# Reading a nanobody interface on an acidic helix of a thioredoxin-dependent peroxiredoxin

## The surface the binder covers

The target is a thioredoxin-dependent peroxiredoxin, one of a family of enzymes that reduce peroxides. The surface of interest is built from two stretches of the chain. The first is a helical stretch that includes Leu61, Glu64, Met65, Asp67, Glu68, Glu71 and Thr72. The second begins in a loop at Gly150 and Ala151 and continues into a helix with Ala152, Leu155, Lys156 and Asp159. The character is mixed: many acidic side chains, one lysine, and a greasy patch around Leu61, Met65 and the alanines. On general grounds, such a surface could engage basic and polar side chains at its charged parts and flat, nonpolar ones at its greasy part.

Target sequence: MATTNSTKTRELLPIGTQAPDFTLNSTPDQKISLSDFRGRPVVLVFYPADWSPVCGDQVALYNEMHDEFAETNAQVIGISVDGVWCHLAFAKDRNLHFPLLADFEPKGEVSKKYGAYHDDVGESSRSLFVLDAAGVVRWSLLSPDGVNPGAAGILKVLDALSPEQRGSAAAGRAS

The binder is a nanobody, a single antibody domain that usually reaches its target through three loops, CDR1, CDR2 and CDR3. Residues are numbered sequentially along the chain, not by an antibody scheme.

Starting nanobody: DVQLQASGGGSVQAGGSLRLSCVASQNIFGSVTTGWYRQVPGSQRERVALIFKGRLYYAGSVEGRFTISRDNAKNSIYLQMNNLKPEDSAVYYCRAAFSNLYWGQGTQVTVSS

Here is the predicted structure of the unmutated complex.
């Protein structure tokens, strides 16, 4: 009787990969490129949708931990296929300290490049990436449906980065 | 005016245990991110253990050996340190983050072979 079914998902970018650059709207009037953050670690948070309960709990956790991420100079960036006005409303409602980027058109293009896309439902998967200061993937996690992955894995990776990978104080003072 | 008072440090042989305590002058540990950091002279202060919204973080080097806990009735957090190793030697600081970052005075932990 019953076979074990698995949701078809793409494979996340492997550790050691140079993360593909992208430029997405953060507000209706502003765009952010991944390459803008060279010199500091980046935490990419792919998530299915604004306003959903699990996504709300996840972003609230990372928002509350702003100071802990700042201790390693890490930039948190959220990415979903929601439009920029939906992101703007969600970010304002939740008083977020980090940007939400609209992977809206072409739908999920950036999420697909990262392997962070659910083709079956047409949304970004709940996936995390930690990029070092050079934009290299140092860790990734695909969270099961409905599961908030928390922040402990992110902090462990950030705390373990070498000075070069973290973009040490010397890099922050670069001439 | 919030004050954090850390205590419980000392000298112990490898394999031993110590329990650190941090008492706040006000009831601040309830819903804030709080925990323990440590520092060896000449190095950056590192995170050891945190409590945040009912979730726990432990540095990989201490996971399975250290346990953080909170007692809101006593305005205190604790760090139970078991199976101590020489590399755990450091000054340990408690921290609370709510309106500002508040640090306790350090308490020295020395682990000898």
């Amino acid at each position: 009787m019953a076979t074990t079914n698995s949701t078809k998902t793409r494979e996340l970018l492997p550790i050691g990969t140079q993360a593909p650059d992208f430029t997405l709207n953060s507000t209706p009037d502003q765009k952010i490129s991944l390459s803008d953050f060279r010199g500091r670690p980046v935490v990419l948070v792919f998530y299915p949708a604004d306003w959903s309960p699990v996504c709300g709990d996840q972003v609230a956790l990372y928002n509350e931990m702003h100071d802990e991420f700042a201790e390693t100079n890490a930039q948190v960036i959220g990415i979903s296929v929601d439009g920029v006005w939906c992101h703007l409303a969600f970010a304002k409602d939740r008083n977020l300290h980090f940007p939400l980027l609209a992977d809206f058109e072409p739908k999920g293009e950036v999420s697909k490049k990262y392997g962070a896309y659910h083709d079956d439902v047409g949304e970004s998967s709940r996936s995390l990436f930690v990029l070092d200061a050079a934009g290299v993937v140092r860790w990734s996690l695909l969270s099961p449906d409905g599961v908030n992955p928390g922040a402990a894995g992110i902090l462990k990776v950030l705390d373990a980065l070498s000075p070069e990978q973290r973009g040490s104080a010397a890099a922050g003072r670069a001439s | 005016d919030v004050q954090l008072q850390a205590s419980g440090g000392g000298s112990v042989q490898a394999g031993g245990s110590l329990r650190l305590s941090c008492v706040a002058s006000q009831n601040i540990f309830g819903s804030v991110t709080t925990g323990w950091y440590r520092q060896v002279p000449g190095s950056q202060r590192e995170r050891v253990a945190l409590i945040f919204k009912g979730r726990l973080y432990y540095a990989g080097s201490v996971e399975g050996r250290f346990t953080i806990s909170r007692d809101n009735a006593k305005n205190s957090i604790y760090l139970q340190m078991n199976n101590l190793k020489p590399e755990d030697s450091a000054v340990y600081y408690c921290r609370a983050a709510f309106s500002n970052l508040y640090w306790g005075q350090g308490t020295q932990v020395t682990v000898s072979s």

Both the structures and the outcomes here are computed by a model, not measured, so whether any of these designs really binds is unknown. The starting nanobody is the first reference, and the model does not place it on the target with confidence. Its contacts are therefore unknown, which limits what can be explained at first.

## The CDR2 loop and its neighbours

The first design carries L56P, late in CDR2. Predicted binding is reduced, and the reference stays as it is. Leucine is flexible and nonpolar, whereas proline restricts the backbone, so a disturbed loop is a possible cause. Neither version is placed confidently, so no contact can confirm it.

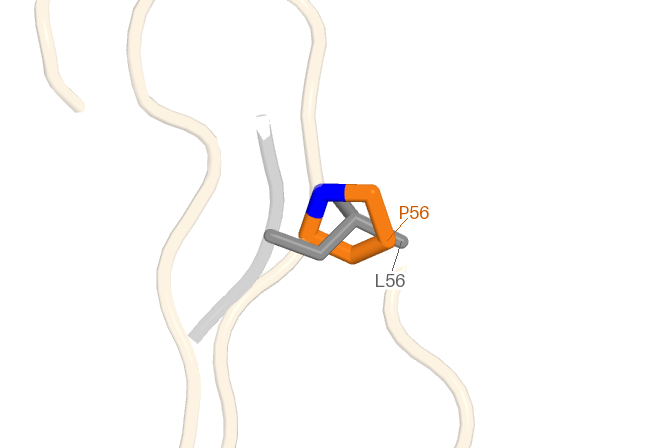
Close-up of L56P, with the old side chain in gray and the new one in orange; target residues would be blue, but none is close enough to be drawn. The close-ups each come from a single predicted structure, whose polar contacts are dashed; the text follows the consensus of the predictions, so the two can differ.

The next design tests L56I, a much gentler substitution at the same position. It too is inferior to the reference by the score, and it is set aside. Isoleucine keeps the size and greasiness of leucine but branches closer to the backbone. That difference in shape may matter, though again there is no reliable pose to show how.

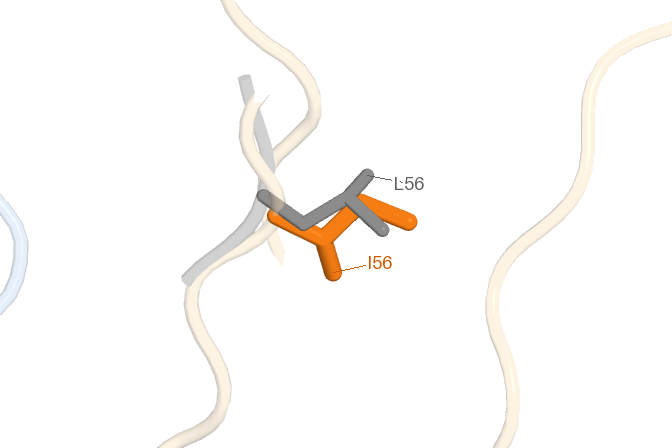
Close-up of L56I, with no target residue close enough to be drawn.

Two CDR2 substitutions come together in the following design, L50N and F52L. The pair is predicted to weaken binding, so the reference is kept. L50N replaces a nonpolar side chain with a polar one, and F52L gives up an aromatic ring. Either loss could contribute, but the design does not separate them, and neither residue has a dependable contact before or after.

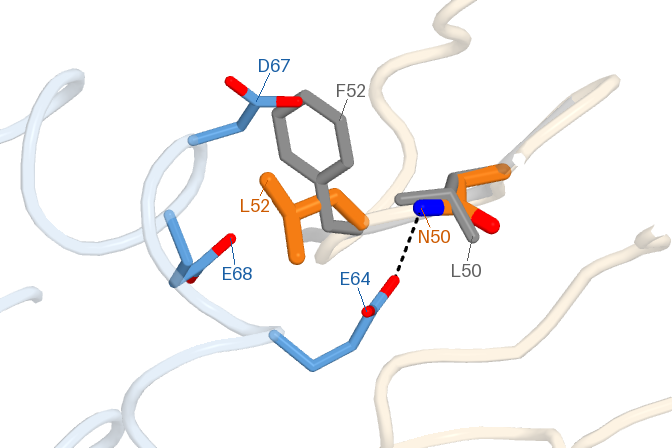
Close-up of L50N and F52L, with target residues Glu64, Asp67 and Glu68 drawn.

L50P is then paired with Y58K, at the far end of CDR2. Predicted binding is weaker than the reference's, which remains in place. A lysine might be expected to suit an acidic surface, yet any such benefit does not show in the result. The proline may disturb the loop, but the two effects cannot be told apart, and the pose is uncertain throughout.

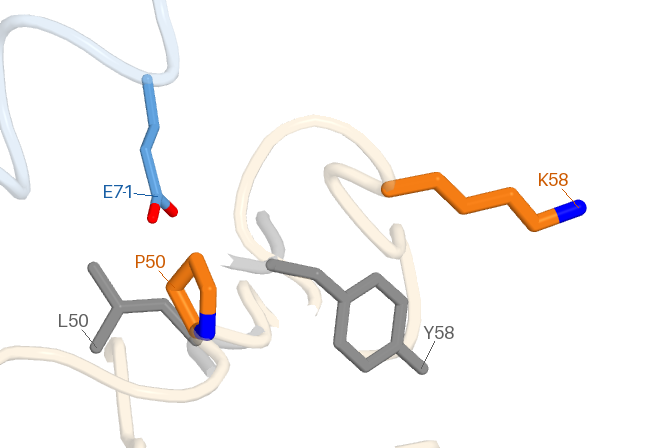
Close-up of L50P and Y58K, with target residue Glu71 drawn.

Position 56 returns with L56V, which trims the side chain while keeping it nonpolar. The substitution is predicted to destabilize the complex, and the reference does not change. Proline, isoleucine and valine have now all scored below leucine here. The common thread is the loss of leucine's particular shape, although without a confident pose it is unclear whether that shape serves the target or the nanobody's own fold.

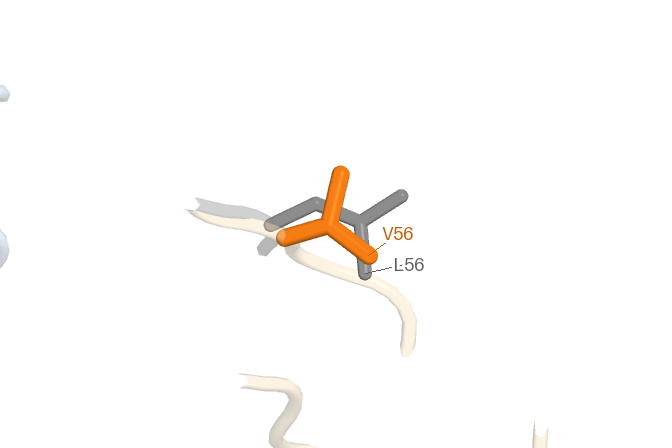
Close-up of L56V, with no target residue close enough to be drawn.

L50F puts a bulky aromatic ring where leucine sits at the start of CDR2. This is predicted to be damaging, and the design is not carried forward. The extra size may be hard to accommodate. Since no contact is resolved for either residue, that remains a guess.

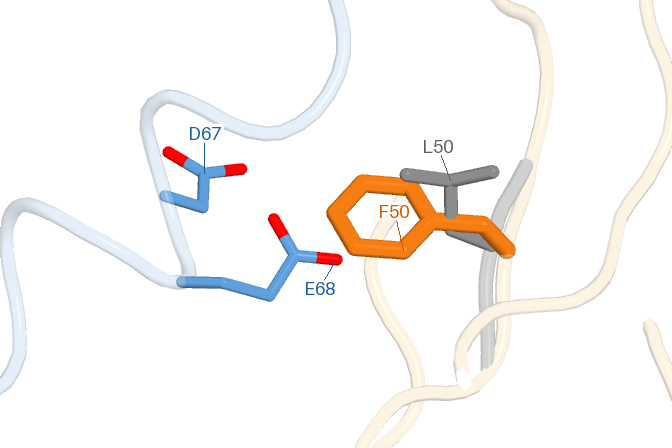
Close-up of L50F, with target residues Asp67 and Glu68 drawn.

Y58W exchanges one aromatic residue for a larger one that lacks tyrosine's hydroxyl. Predicted binding falls, and Tyr58 is retained. Size or the missing hydroxyl could be responsible, and the uncertain pose does not say which.

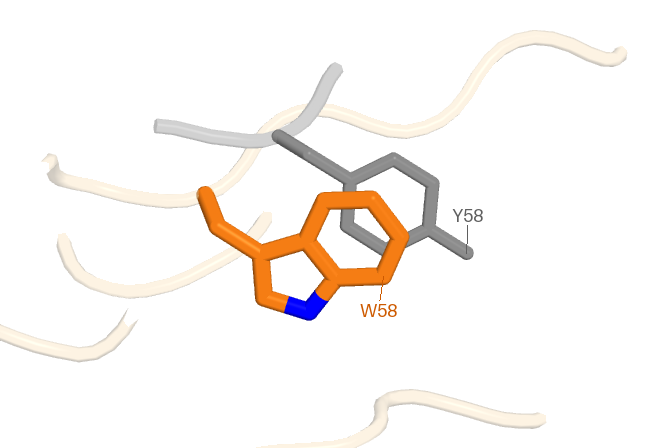
Close-up of Y58W, with no target residue close enough to be drawn.

The next design joins S31T in CDR1 with Y58F in CDR2. Predicted binding is essentially unchanged, so the reference stands. Y58F removes the hydroxyl but keeps the ring, and S31T adds only a methyl group. As a pair they are tolerated, which hints that the hydroxyl of Tyr58 is not critical, unless one change masks the other.

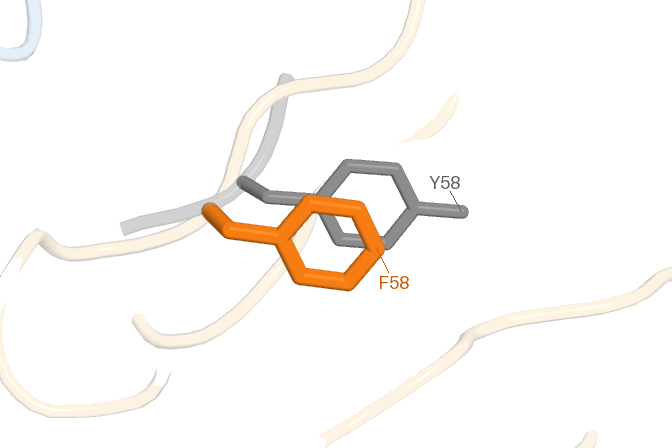
Close-up of Y58F, with no target residue close enough to be drawn.

## CDR3 against the acidic helix

A97N replaces a small nonpolar residue in CDR3 with a polar one. Predicted binding is far stronger, and this design becomes the new reference. The model now places the nanobody with confidence, and Asn97 hydrogen-bonds to the target's Asp67 and Glu68. Alanine's side chain cannot form hydrogen bonds, so a polar amide facing these acidic residues is a plausible reason for the gain. The old contacts are unknown, however, so a full before-and-after comparison is not possible.

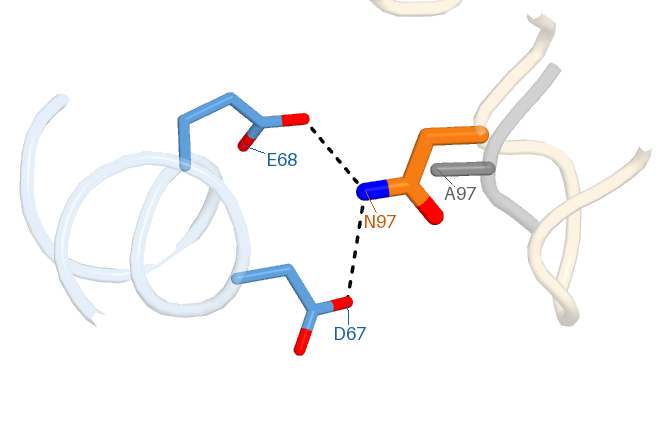
Close-up of A97N, with target residues Asp67 and Glu68 drawn.

## CDR1 beside Glu64 and Glu68

V32I, in CDR1, lengthens a nonpolar side chain by one carbon. Predicted binding is about the same, and the reference keeps its valine. Neither residue holds a steady contact with the target in these models. Elsewhere, the binder's Arg95 loses its packing against Glu68, a change that evidently costs little in the prediction.

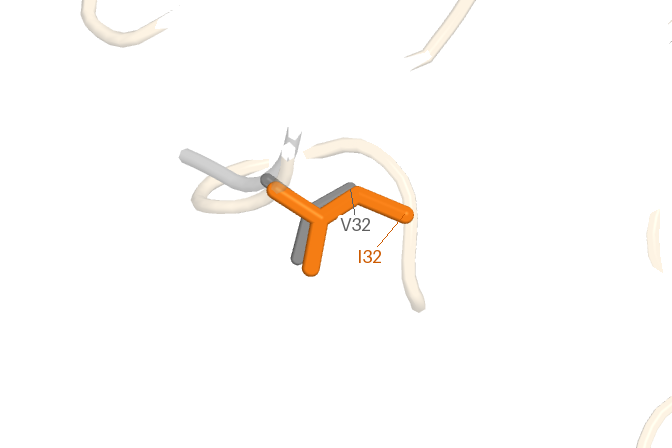
Close-up of V32I, with no target residue close enough to be drawn.

One position along, T33S removes a methyl group but keeps the hydroxyl. The substitution is predicted to be tolerated, with no real gain, so Thr33 stays. In the reference, Thr33 packs against the target's Glu68; Ser33 instead hydrogen-bonds to it, and the neighbouring Val32 gains packing against Glu64. One kind of contact seems to be traded for another, which would fit the level result.

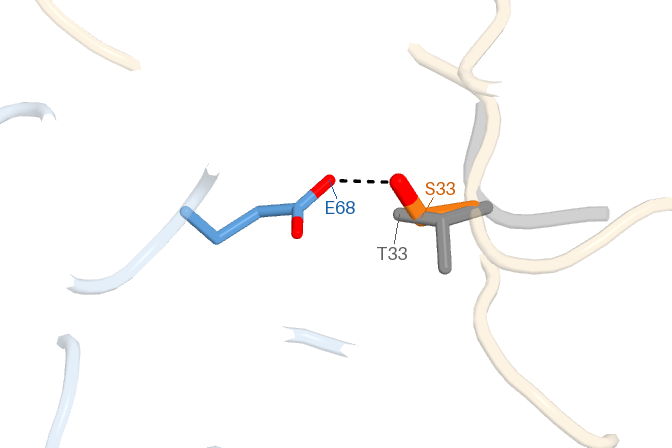
Close-up of T33S, with target residue Glu68 drawn.

## The greasy patch and the charged edge

The next design changes two loops at once, with F52V in CDR2 and R95V in CDR3. Predicted binding is far weaker, and the reference is retained. There, Phe52 packs against the target's Leu61, Met65, Ala151 and Ala152, while Arg95 packs against Glu68 and forms salt bridges with Glu68 and Glu71. With both replaced by valine, the confident pose is gone. The pair swaps an aromatic ring for a smaller side chain and a positive charge for none, and both losses are plausible causes. The design cannot say which matters more.

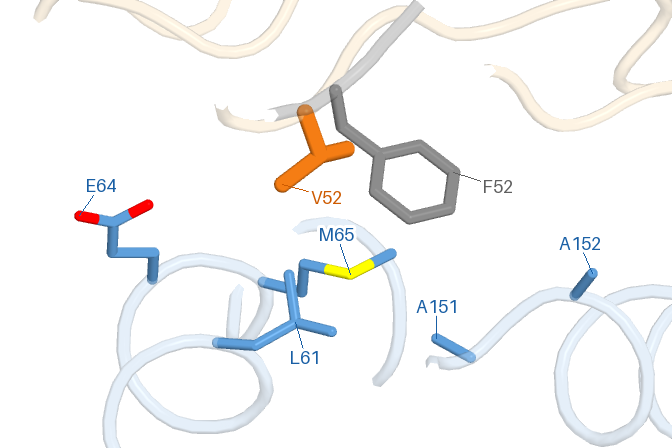
Close-up of F52V, with target residues Leu61, Glu64, Met65, Ala151 and Ala152 drawn.

## The tip of CDR2

G54D and R55G arrive together at adjacent positions. Predicted binding is improved, and both substitutions are carried forward in the new reference. The contacts do not explain why. Arg55 had only slight contact with the target's Asn148, Pro149 and Gly150, and Gly55 has none that lasts. Asp54 makes just a light touch on Leu61 and Asn148, where Gly54 had nothing steady. The neighbouring Lys53 even loses its packing against Leu61 and its salt bridge with Glu64. The gain belongs to the pair, and its source is open.

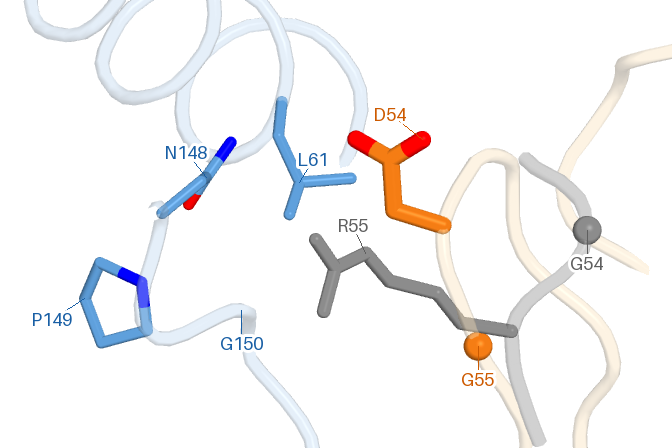
Close-up of G54D and R55G, with target residues Leu61, Asn148, Pro149 and Gly150 drawn.

## CDR1 away from the contact

F29A cuts a large aromatic side chain in CDR1 down to a methyl group. The design is superior to the reference by the score and replaces it. Residue 29 has no steady contact with the target in either form, so any effect must be indirect. Nearby, Val32 now packs against Glu64 and Thr33 hydrogen-bonds to Glu68, while Arg95 gives up its packing against Glu68. Removing the bulk may let CDR1 settle differently, but that is only an inference.

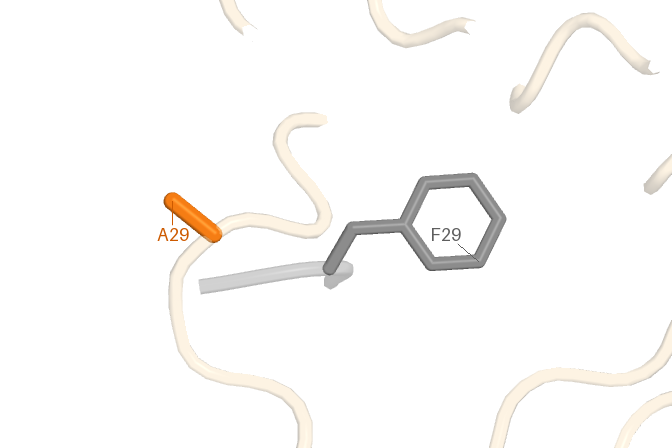
Close-up of F29A, with no target residue close enough to be drawn.

## The aromatic position in CDR2

F52Y keeps the ring at position 52 and adds a hydroxyl. The substitution is predicted to stabilize the complex, and Tyr52 enters the reference. Phe52 packs against Met65, Ala151 and Ala152; Tyr52 packs against Leu61, Met65 and Ala151, and its side chain also hydrogen-bonds to the backbone of Ala151 and Ala152. The likely advantage is a polar group added to a ring that still covers the greasy patch. Around it, Arg47 gains packing against Asp159, while Tyr57 shifts its packing from Asp159 to Ala152.

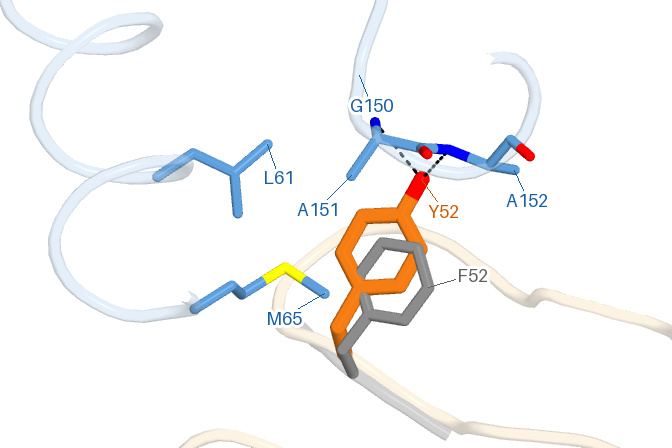
Close-up of F52Y, with target residues Leu61, Met65, Gly150, Ala151 and Ala152 drawn.

## CDR3 beside Asp67

L101I changes the shape of a nonpolar side chain near the end of CDR3. Predicted binding is unchanged, and Leu101 is kept. Both residues pack against the target's Asp67. Their similar size and polarity would account for the even result.

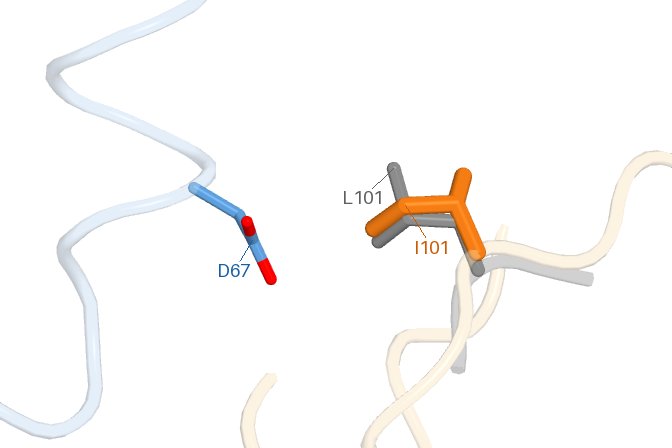
Close-up of L101I, with target residue Asp67 drawn.

L101R places a long, positively charged side chain at the same position. Predicted binding is reduced, and the reference holds. On charge alone, arginine beside Asp67 looks attractive, yet the model shows it only packing there, with no salt bridge. Val32 also loses its packing against Met65. The new charge apparently does not repay the loss of a compact nonpolar side chain.

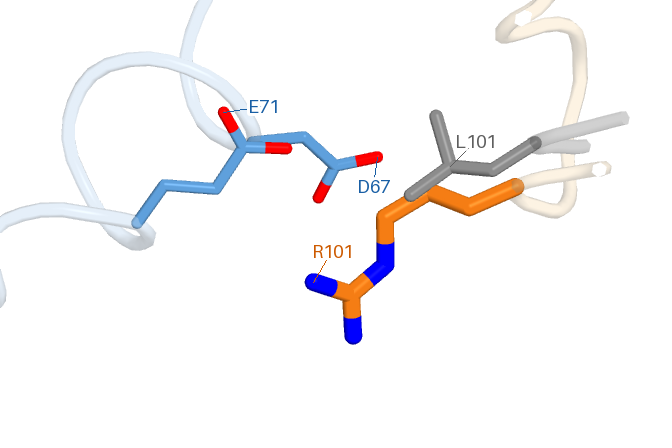
Close-up of L101R, with target residues Asp67 and Glu71 drawn.

## The assembled interface

The best design overall is the one that combines A97N, G54D, R55G, F29A and F52Y. Its predicted binding is far stronger than that of the starting nanobody, and its modelled pose is confident.

Final nanobody: DVQLQASGGGSVQAGGSLRLSCVASQNIAGSVTTGWYRQVPGSQRERVALIYKDGLYYAGSVEGRFTISRDNAKNSIYLQMNNLKPEDSAVYYCRANFSNLYWGQGTQVTVSS

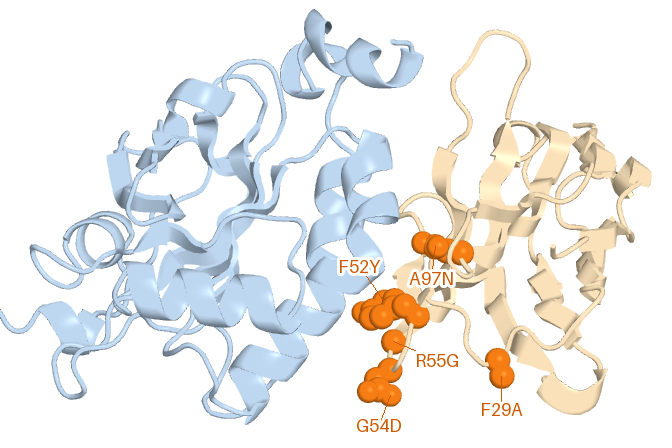
The whole final complex, with the target in pale blue, the binder in pale orange, and the side chains that differ from the start as orange spheres.

## What this target wants from a binder

The predictions favor a binder that answers the acidic helix with polar and basic side chains and covers the greasy patch with an aromatic ring. In CDR3, position 97 suits asparagine, which hydrogen-bonds to Asp67 and Glu68. Position 95 carries an arginine that forms salt bridges with Glu68 and Glu71. Its loss was tested only alongside that of Phe52, so its own weight is unproven. Position 101 favors a compact nonpolar residue: leucine and isoleucine score alike, and arginine does worse.

In CDR2, position 52 wants an aromatic ring, and tyrosine is predicted to be better than phenylalanine. The smaller replacements there appeared only in paired designs, so their cost is less certain. Leucine is the best choice seen at positions 50 and 56, though the reason is unresolved. Position 58 disfavors tryptophan, while phenylalanine is tolerated alongside S31T. Asp54 and Gly55 are favored as a pair, with no clear contact to credit.

In CDR1, Thr33 packs against Met65 and Glu68 and hydrogen-bonds to Glu68, and serine does about as well in the one comparison made. Val32 packs against Glu64 and Met65, and isoleucine was neutral in an earlier reference. Alanine is favored over phenylalanine at position 29, away from the contact.

The remaining contacts were never varied, so their importance is only suggested by the final model. Arg47 forms salt bridges with Glu71 and Asp159, Tyr37 hydrogen-bonds to Glu71, Tyr57 hydrogen-bonds to Asp159, and Glu63 pairs with Lys156.

What to avoid follows from the same pattern: giving up the ring at 52 together with the arginine at 95, reshaping Leu50 or Leu56, and assuming that any positive charge near an acidic residue will help. The predictions reward charge where it finds a partner, and position 101 shows that being close to one is not enough.